The target is a Streptomyces protein containing an alpha-L-arabinofuranosidase B arabinose-binding domain, and the sequence here may cover just one domain.

Target sequence: MVEMVNLQSFNRQDMYIQSHNFEGELNPFDPNRKSRFVFQVERGNAFDGTETAPTVRFKSVRLDEGNFYLRHRNFRLYLEAWNPPAPVDGFLDDSLYFLRGGKAGNVDAGWVSLQSFNFRDRWIRHRDYHVYVESLGVNPASAKEDATFKMVPTSWFFLEP

Starting 63-residue minibinder: KLTEDEIDDLFMERLKEFNKFITDLYLDLIEEGISPEIIEKILDTEIELFIKNFQKEVKEKNK

Modelled complex:
């Protein structure tokens, strides 16, 4: 089964993660740029130091054979290719996230948080409409909410103008 | 080579075409009495092919 999602912000629920200019951003959904907001979910499992836990990677649906994924680099979230000139230094780990219960919101409502596989104190979060992978100690007042998202199944195949 | 905006415009164009195709396919399968479970699998396959075919088209245009 193909799993495609939009990544909805918990504390800005009219906004979603998009890839734009190869950077992760938080913006209102744009129906004329749907492909920027849709990610194919690749699910897996990884050892977290105590037990095997579920993981995800987010693959672009709109770019070419380079296998473009959301990955962190220097605390920022980017959309980057695995293939040459792909970064060779830990790309597979940089694109891998533990799927955890949300730092905010009701877990039963589908709110989740995405923990970096290779930097266990870091989480995918938004700040000033950019998307980072950083500690919740950075700007802590809203950090838990900023790091909480919902993986909403995309319905763009049946909705249109 | 295509720009990001050109890729996004192309995607929306191909999506509109695919949306018509997939809707017509869905309605045909319903009319033929195909079970909902089988219809879901057929549509999932077509969605996967759409994505793969689009990515191949972008690759060919960027050669």
């Amino acid at each position: 089964m193909v799993e495609m999602v939009n990544l909805q912000s918990f504390n800005r629920q009219d906004m979603y993660i998009q890839s734009h200019n190869f950077e992760g951003e938080l913006n209102p959904f744009d129906p004329n740029r749907k492909s920027r907001f849709v990610f194919q979910v690749e699910r897996g499992n990884a050892f977290d130091g105590t037990e095997t836990a579920p993981t995800v990677r987010f693959k672009s649906v709109r770019l070419d054979e380079g296998n473009f994924y959301l990955r962190h680099r220097n605390f920022r979230l980017y959309l980057e290719a695995w293939n040459p000139p792909a970064p060779v230094d830990g790309f597979l780990d940089d694109s891998l996230y533990f799927l955890r219960g949300g730092k905010a919101g009701n877990v039963d409502a589908g709110w989740v948080s995405l923990q970096s596989f290779n930097f266990r104190d870091r989480w995918i979060r938004h700040r000033d409409y950019h998307v980072y992978v950083e500690s919740l100690g950075v700007n802590p007042a809203s950090a838990k909410e900023d790091a909480t998202f919902k993986m909403v199944p995309t319905s763009w195949f049946f909705l249109e103008p | 080579k295509l720009t990001e905006d050109e890729i996004d415009d192309l995607f929306m164009e191909r999506l509109k075409e695919f949306n018509k195709f997939i809707t017509d396919l869905y309605l045909d399968l319903i009319e033929e009495g195909i079970s909902p479970e089988i219809i879901e699998k057929i549509l999932d396959t077509e969605i996967e092919l759409f994505i793969k075919n689009f990515q191949k088209e972008v690759k060919e245009k960027n050669k």

The target's site combines basic residues (Arg33, Lys34, Arg36, Arg62) with hydrophobic ones near its chain ends (Met1, Val2, Met4, Trp156, Phe157). Two binder helices lie against it. All structures and outcomes here are computed, not measured. Each candidate is compared with the parent sequence, the best design so far.

## Candidate 1

What's the verdict on p.Phe11Tyr? Unfavourable, with weaker predicted binding. Phe11, on the binder's first helix, rests against target Ser35, Val61 and Trp156. Tyrosine's hydroxyl may be costly to bury there, but the variant has no reliable pose to confirm this.

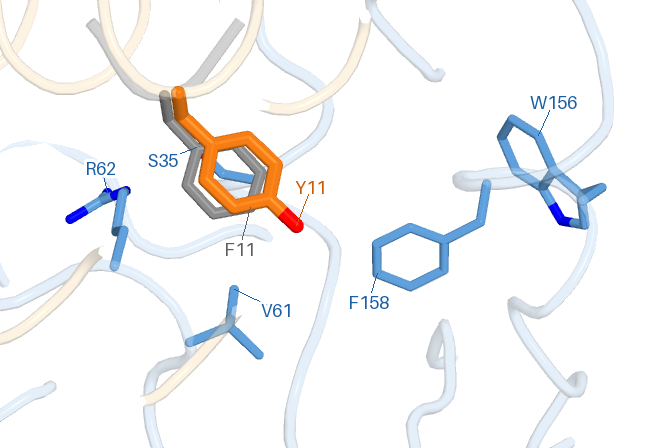
Binder p.Phe11Tyr, old side chain gray and new orange, with target Ser35, Val61 and Trp156 in blue. These views use one predicted model apiece and draw its polar contacts as dashes; the text counts only contacts that most of the models share.

## Candidate 2

Does p.Glu4Gln + p.Leu15Gly + p.Glu48Pro outperform the parent sequence? No, it is predicted to underperform, and its placement is uncertain. The binder loses the charge pairing with target Arg62 and the leucine touching target Trp156, while proline arrives opposite target Val2. Glycine and proline may also destabilize the helices; no swap can be blamed alone.

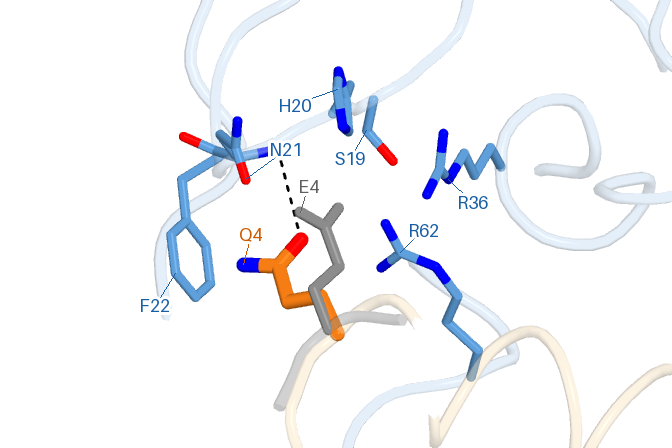
Binder p.Glu4Gln with target His20, Asn21 and Arg62.

## Candidate 3

Does p.Glu4Asp + p.Phe11Trp make the binder less effective? Yes, modelled binding is weaker. With no dependable pose, explanations are tentative: the shorter aspartate may reach target Arg62 poorly, or tryptophan may crowd target Ser35 and Val61.

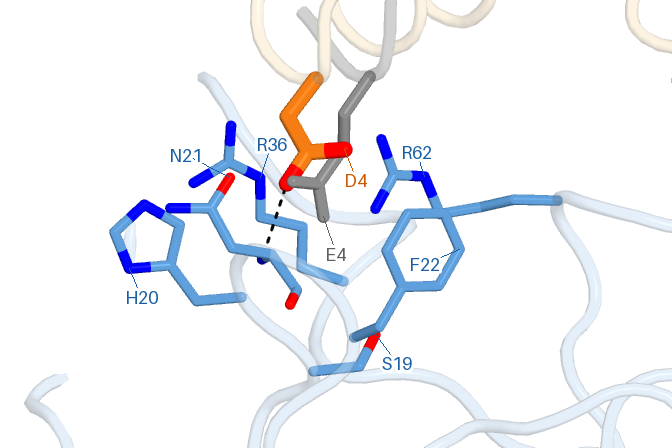
Binder p.Glu4Asp with target His20, Asn21 and Arg62.

## Candidate 4

Where does p.Leu15Gly + p.Ile22Gln + p.Gln55Met stand relative to the parent sequence? Behind it in predicted binding. Glycine removes the side chain meeting target Trp156, and methionine cannot reproduce glutamine's hydrogen bond to the target's Ser60 backbone. Binder Ile22 only grazes target Phe157. The variant cannot be placed confidently, leaving the cause open.

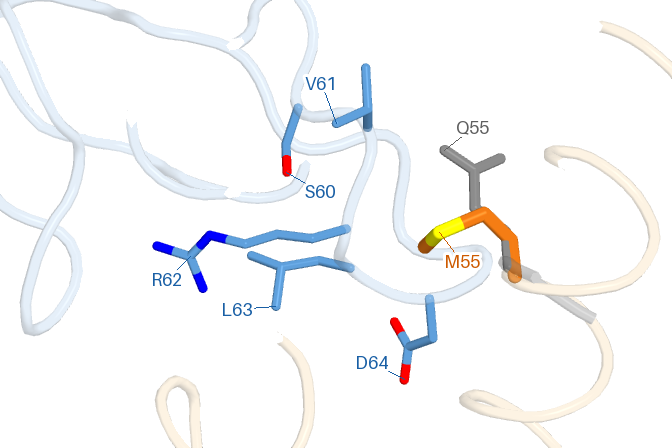
Binder p.Gln55Met, laid onto the parent's pose, with target Ser60, Val61 and Arg62.

## Candidate 5

Would p.Asn19Gln outcompete the parent sequence for the target? Plausibly not; they are evenly matched in prediction. On the first helix, binder Asn19 merely brushes target Trp156, Phe157, Leu159 and Glu160. The longer glutamine reaches target Phe158, apparently adding little, so the parent stays.

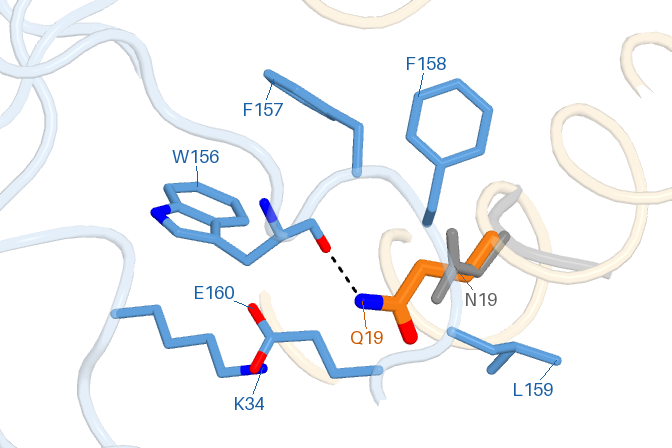
Binder p.Asn19Gln with target Trp156 through Glu160.

## Candidate 6

True or false: p.Asp9Glu + p.Phe11Lys + p.Leu15Glu strengthens binding. False; predicted binding weakens, and no trustworthy pose emerges. The binder keeps an acid opposite target Arg33, but two hydrophobic side chains touching target Trp156 become charged. Burying those charges is a likely cost.

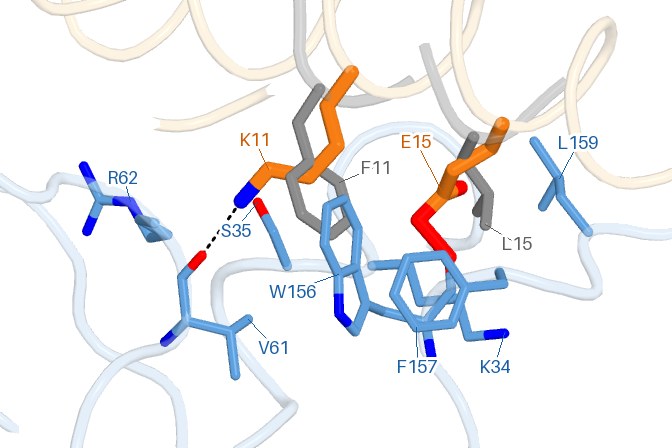
Binder p.Phe11Lys + p.Leu15Glu with target Ser35, Val61 and Trp156.

## Candidate 7

What's the verdict on p.Asn19Gln + p.Ile22Thr? Favourable: predicted binding improves, and both swaps are kept. Glancing contacts give way to hydrogen bonds with the target backbone, from binder Gln19 to target Trp156 and Phe158, and from binder Thr22 to target Phe157. Both also lean on target Phe158, and binder Thr23 bonds to the target's Leu159 backbone.

This stretch seems to offer backbone groups for polar partners. Since Gln19 alone is neutral, the gain appears to need Thr22, by itself or in partnership.

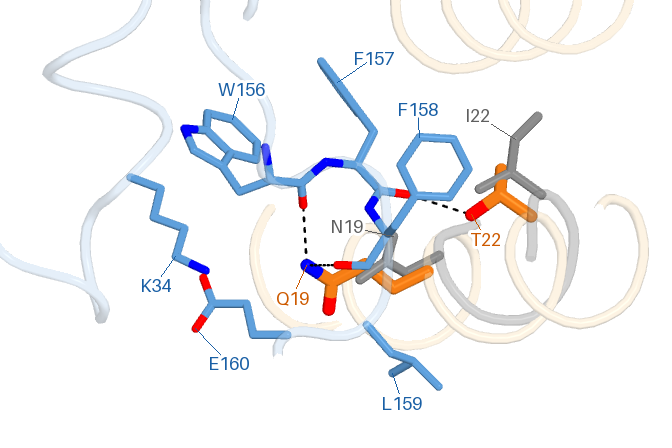
Binder p.Asn19Gln + p.Ile22Thr with target Trp156 through Glu160.

## Candidate 8

Does p.Met12Glu + p.Lys41Glu + p.Ile47Val outperform the parent sequence? Yes, it is predicted to, and it becomes the new parent. Binder Glu12 keeps methionine's contact with target Asn32, adding a salt bridge and a backbone hydrogen bond with target Lys34. Binder Val47 touches target Phe158 as well as Phe157, while position 41 has no steady partner before or after.

The new charge pair plausibly helps offset the backbone bonds lost by binder Thr22 and Thr23, though no swap is isolated.

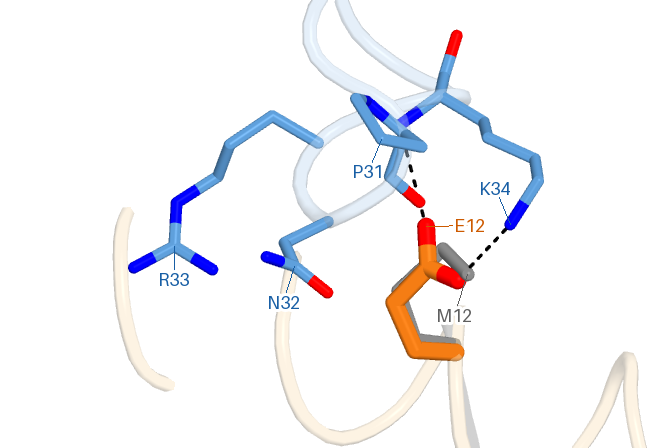
Binder p.Met12Glu with target Asn32, Arg33 and Lys34.

## Candidate 9

Does p.Glu48Leu make the binder less effective? No; predicted binding is about equal, and glutamate stays. Either side chain on the second helix lies against target Val2, so extra hydrophobicity seems to buy nothing.

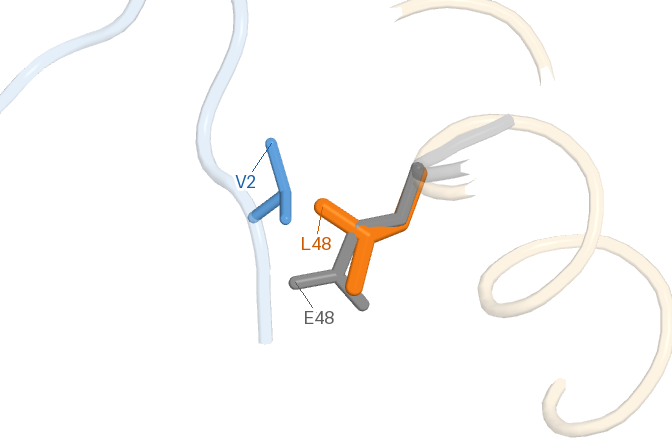
Binder p.Glu48Leu with target Val2.

## Candidate 10

Where does p.Phe50Glu stand relative to the parent sequence? Behind it in computed binding. Binder Phe50, on the second helix, meets target Phe157. Glutamate makes no lasting contact, and binder Phe18 loses target Phe158. A charge probably substitutes poorly in this aromatic cluster.

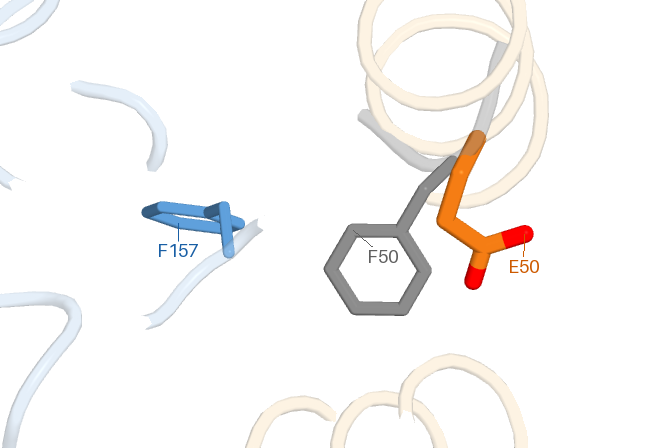
Binder p.Phe50Glu with target Phe157.

## Candidate 11

Would p.Phe11His + p.Thr23Val + p.Leu43Ala outcompete the parent sequence? No, it is predicted to lose by a wide margin, with its pose unresolved. Histidine puts a more polar ring opposite target Ser35 and Trp156, and alanine shortens the side chain reaching target Phe158. Either may matter more than changing binder Thr23, which only skims target Leu159.

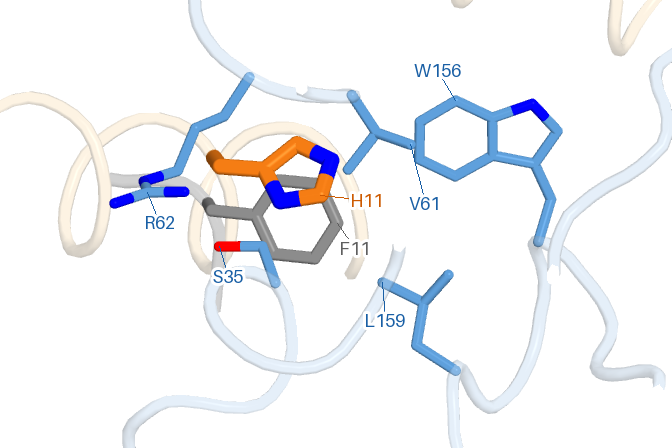
Binder p.Phe11His with target Ser35, Val61 and Trp156.

## Candidate 12

True or false: p.Gln19Ile strengthens binding. False; modelled binding weakens. Binder Gln19 bonds to the target's Trp156 backbone and touches its Phe158 and Leu159, whereas isoleucine meets only target Glu160. Binder Phe11 and Phe18 also lose aromatic contacts, suggesting that the amide helps seat the helix.

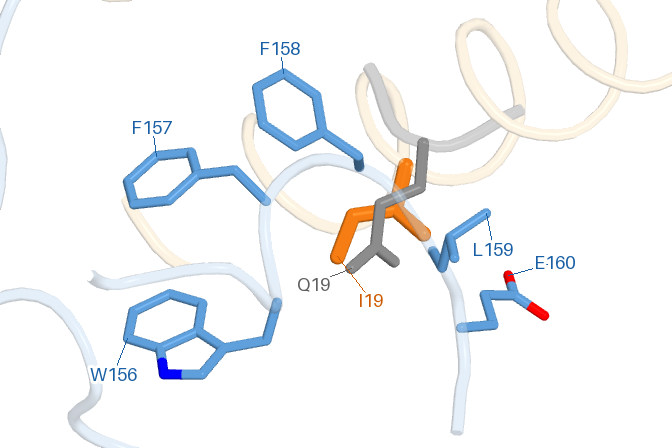
Binder p.Gln19Ile with target Trp156 through Glu160.

## Candidate 13

What's the verdict on p.Phe54Leu? Favourable: predicted binding improves, and leucine is carried forward. This second-helix position shifts its contact from target Arg62 to Leu63, which binder Ile7 and Leu10 now also reach. The smaller side chain may let a hydrophobic cluster close around that target leucine. This apparently outweighs the loss of binder Glu4's contacts with target His20 and Asn21, and of binder Asp5's salt bridge with target Arg36.

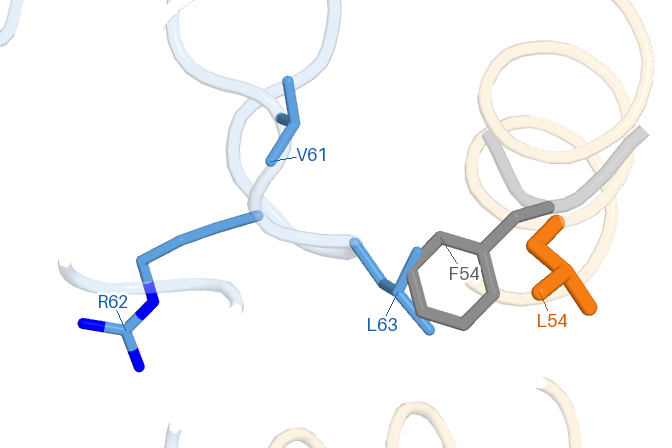
Binder p.Phe54Leu with target Val61, Arg62 and Leu63.

## Candidate 14

Does p.Lys20Val outperform the parent sequence? No, its predicted binding is far weaker. Neither residue holds a steady target contact, so the contacts do not explain this. Valine's low helix propensity might unsettle the first helix.

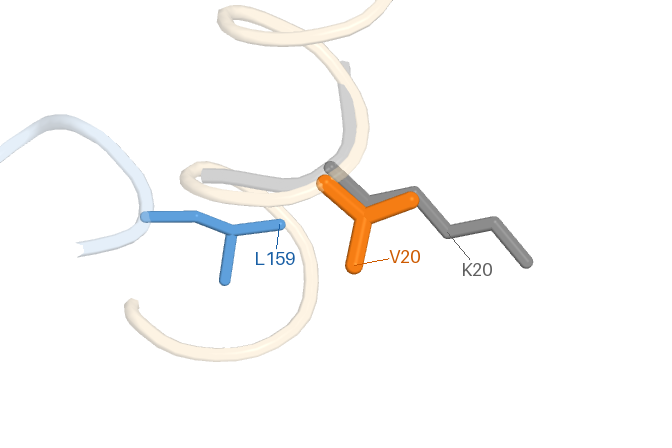
Binder p.Lys20Val with target Leu159.

## Candidate 15

Does p.Glu12Trp + p.Gln55Thr make the binder less effective? Yes, much less in prediction, and no convincing pose is found. Tryptophan cannot keep the salt bridge with target Lys34. Threonine may be too short to replace binder Gln55, which bonds to the target's Arg62 backbone and touches its Leu63 and Gly66. Either swap could be responsible.

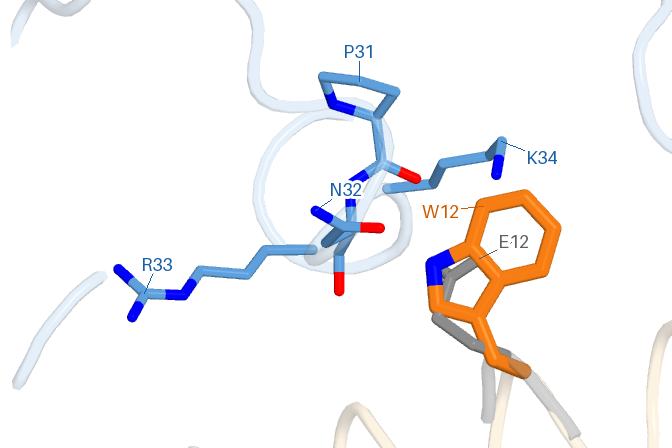
Binder p.Glu12Trp, laid onto the parent's pose, with target Asn32 and Lys34.

## Candidate 16

Where does p.Phe18Ile + p.Gln19Asn + p.Thr22Val stand relative to the parent sequence? Far behind in predicted binding. Binder position 18 loses target Phe157, and the shorter Asn19 misses the target's Trp156 backbone bond. Binder Val22 gains contact with that tryptophan, seemingly too little to compensate. The individual effects cannot be separated.

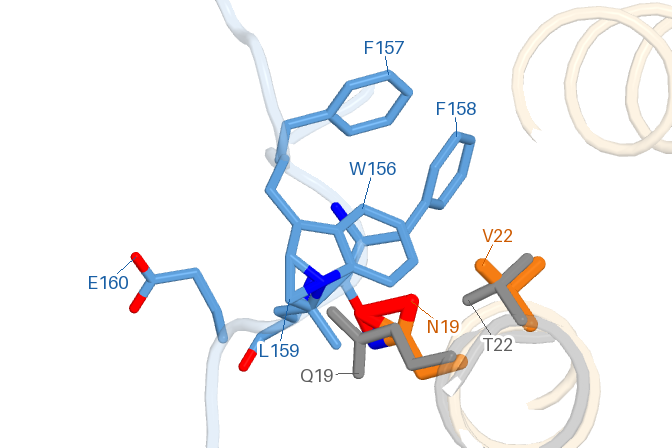
Binder p.Gln19Asn + p.Thr22Val with target Trp156 through Glu160.

## Candidate 17

Would p.Glu48Val outcompete the parent sequence? Plausibly not; computed binding is about level, so the swap is dropped. Valine touches target Val2 as glutamate and leucine do, and binder Phe18 regains target Phe158 without evident benefit.

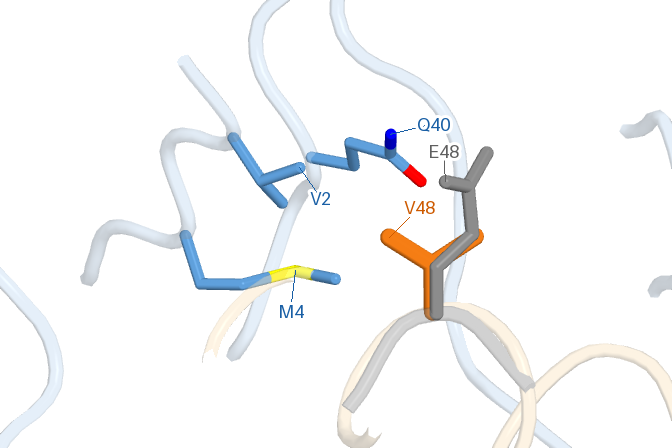
Binder p.Glu48Val with target Val2, Met4 and Gln40.

## Candidate 18

True or false: p.Asp44Met strengthens binding. True, predicted binding improves, and the swap is kept. On the second helix, aspartate touches only target Val2, whereas methionine spans target Met1, Val2, Met4 and Ser155. A long, flexible, nonpolar side chain probably suits this largely hydrophobic patch. Binder Glu48 also gains a hydrogen bond to target Gln40.

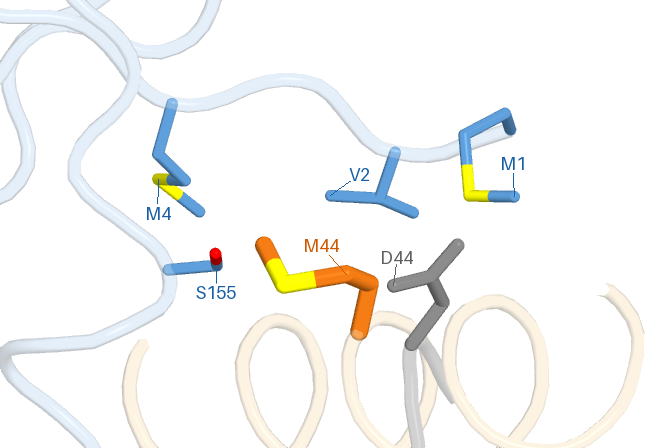
Binder p.Asp44Met with target Met1, Val2, Met4 and Ser155.

## What the target wants

The best design is candidate 18, carrying p.Met12Glu + p.Asn19Gln + p.Ile22Thr + p.Lys41Glu + p.Asp44Met + p.Ile47Val + p.Phe54Leu. It is predicted to bind far better than the start, with a confidently modelled interface.

Final sequence: KLTEDEIDDLFEERLKEFQKFTTDLYLDLIEEGISPEIIEEILMTEVELFIKNLQKEVKEKNK

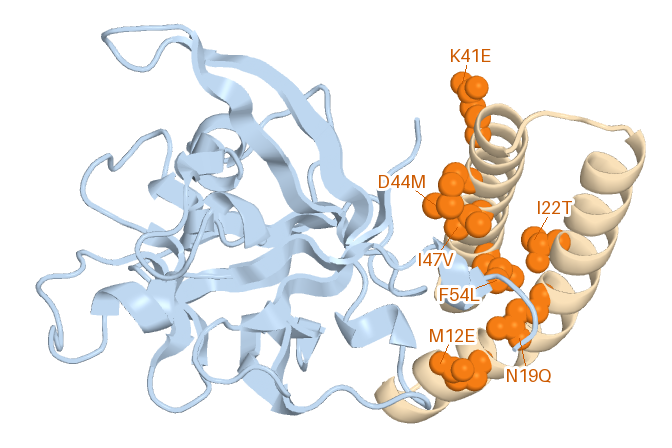
The final complex, target pale blue and binder pale orange, with side chains that differ from the start as orange spheres.

The predictions favour acids at binder positions 4, 5, 8 and 12, facing target Arg33, Lys34, Arg36 and Arg62. They also favour polar side chains that reach backbone: binder Gln19, Thr22 and Thr23 along target Phe157 through Glu160, and binder Gln55 at target Arg62.

Hydrophobic contacts complete the preferred interface. Binder Met44 covers the target's N-terminus, binder Ile7, Leu10, Phe11 and Leu54 surround target Leu63, and binder Leu15, Phe18 and Val47 meet target Phe158. Binder position 48 accepts glutamate, leucine or valine.

In the binder, the predictions argue against isoleucine at 19, valine at 20 and glutamate at 50. Every candidate replacing Phe11 fares worse, though only tyrosine is tested alone. Glycine or proline within the helices also looks best avoided, on evidence from combined swaps only.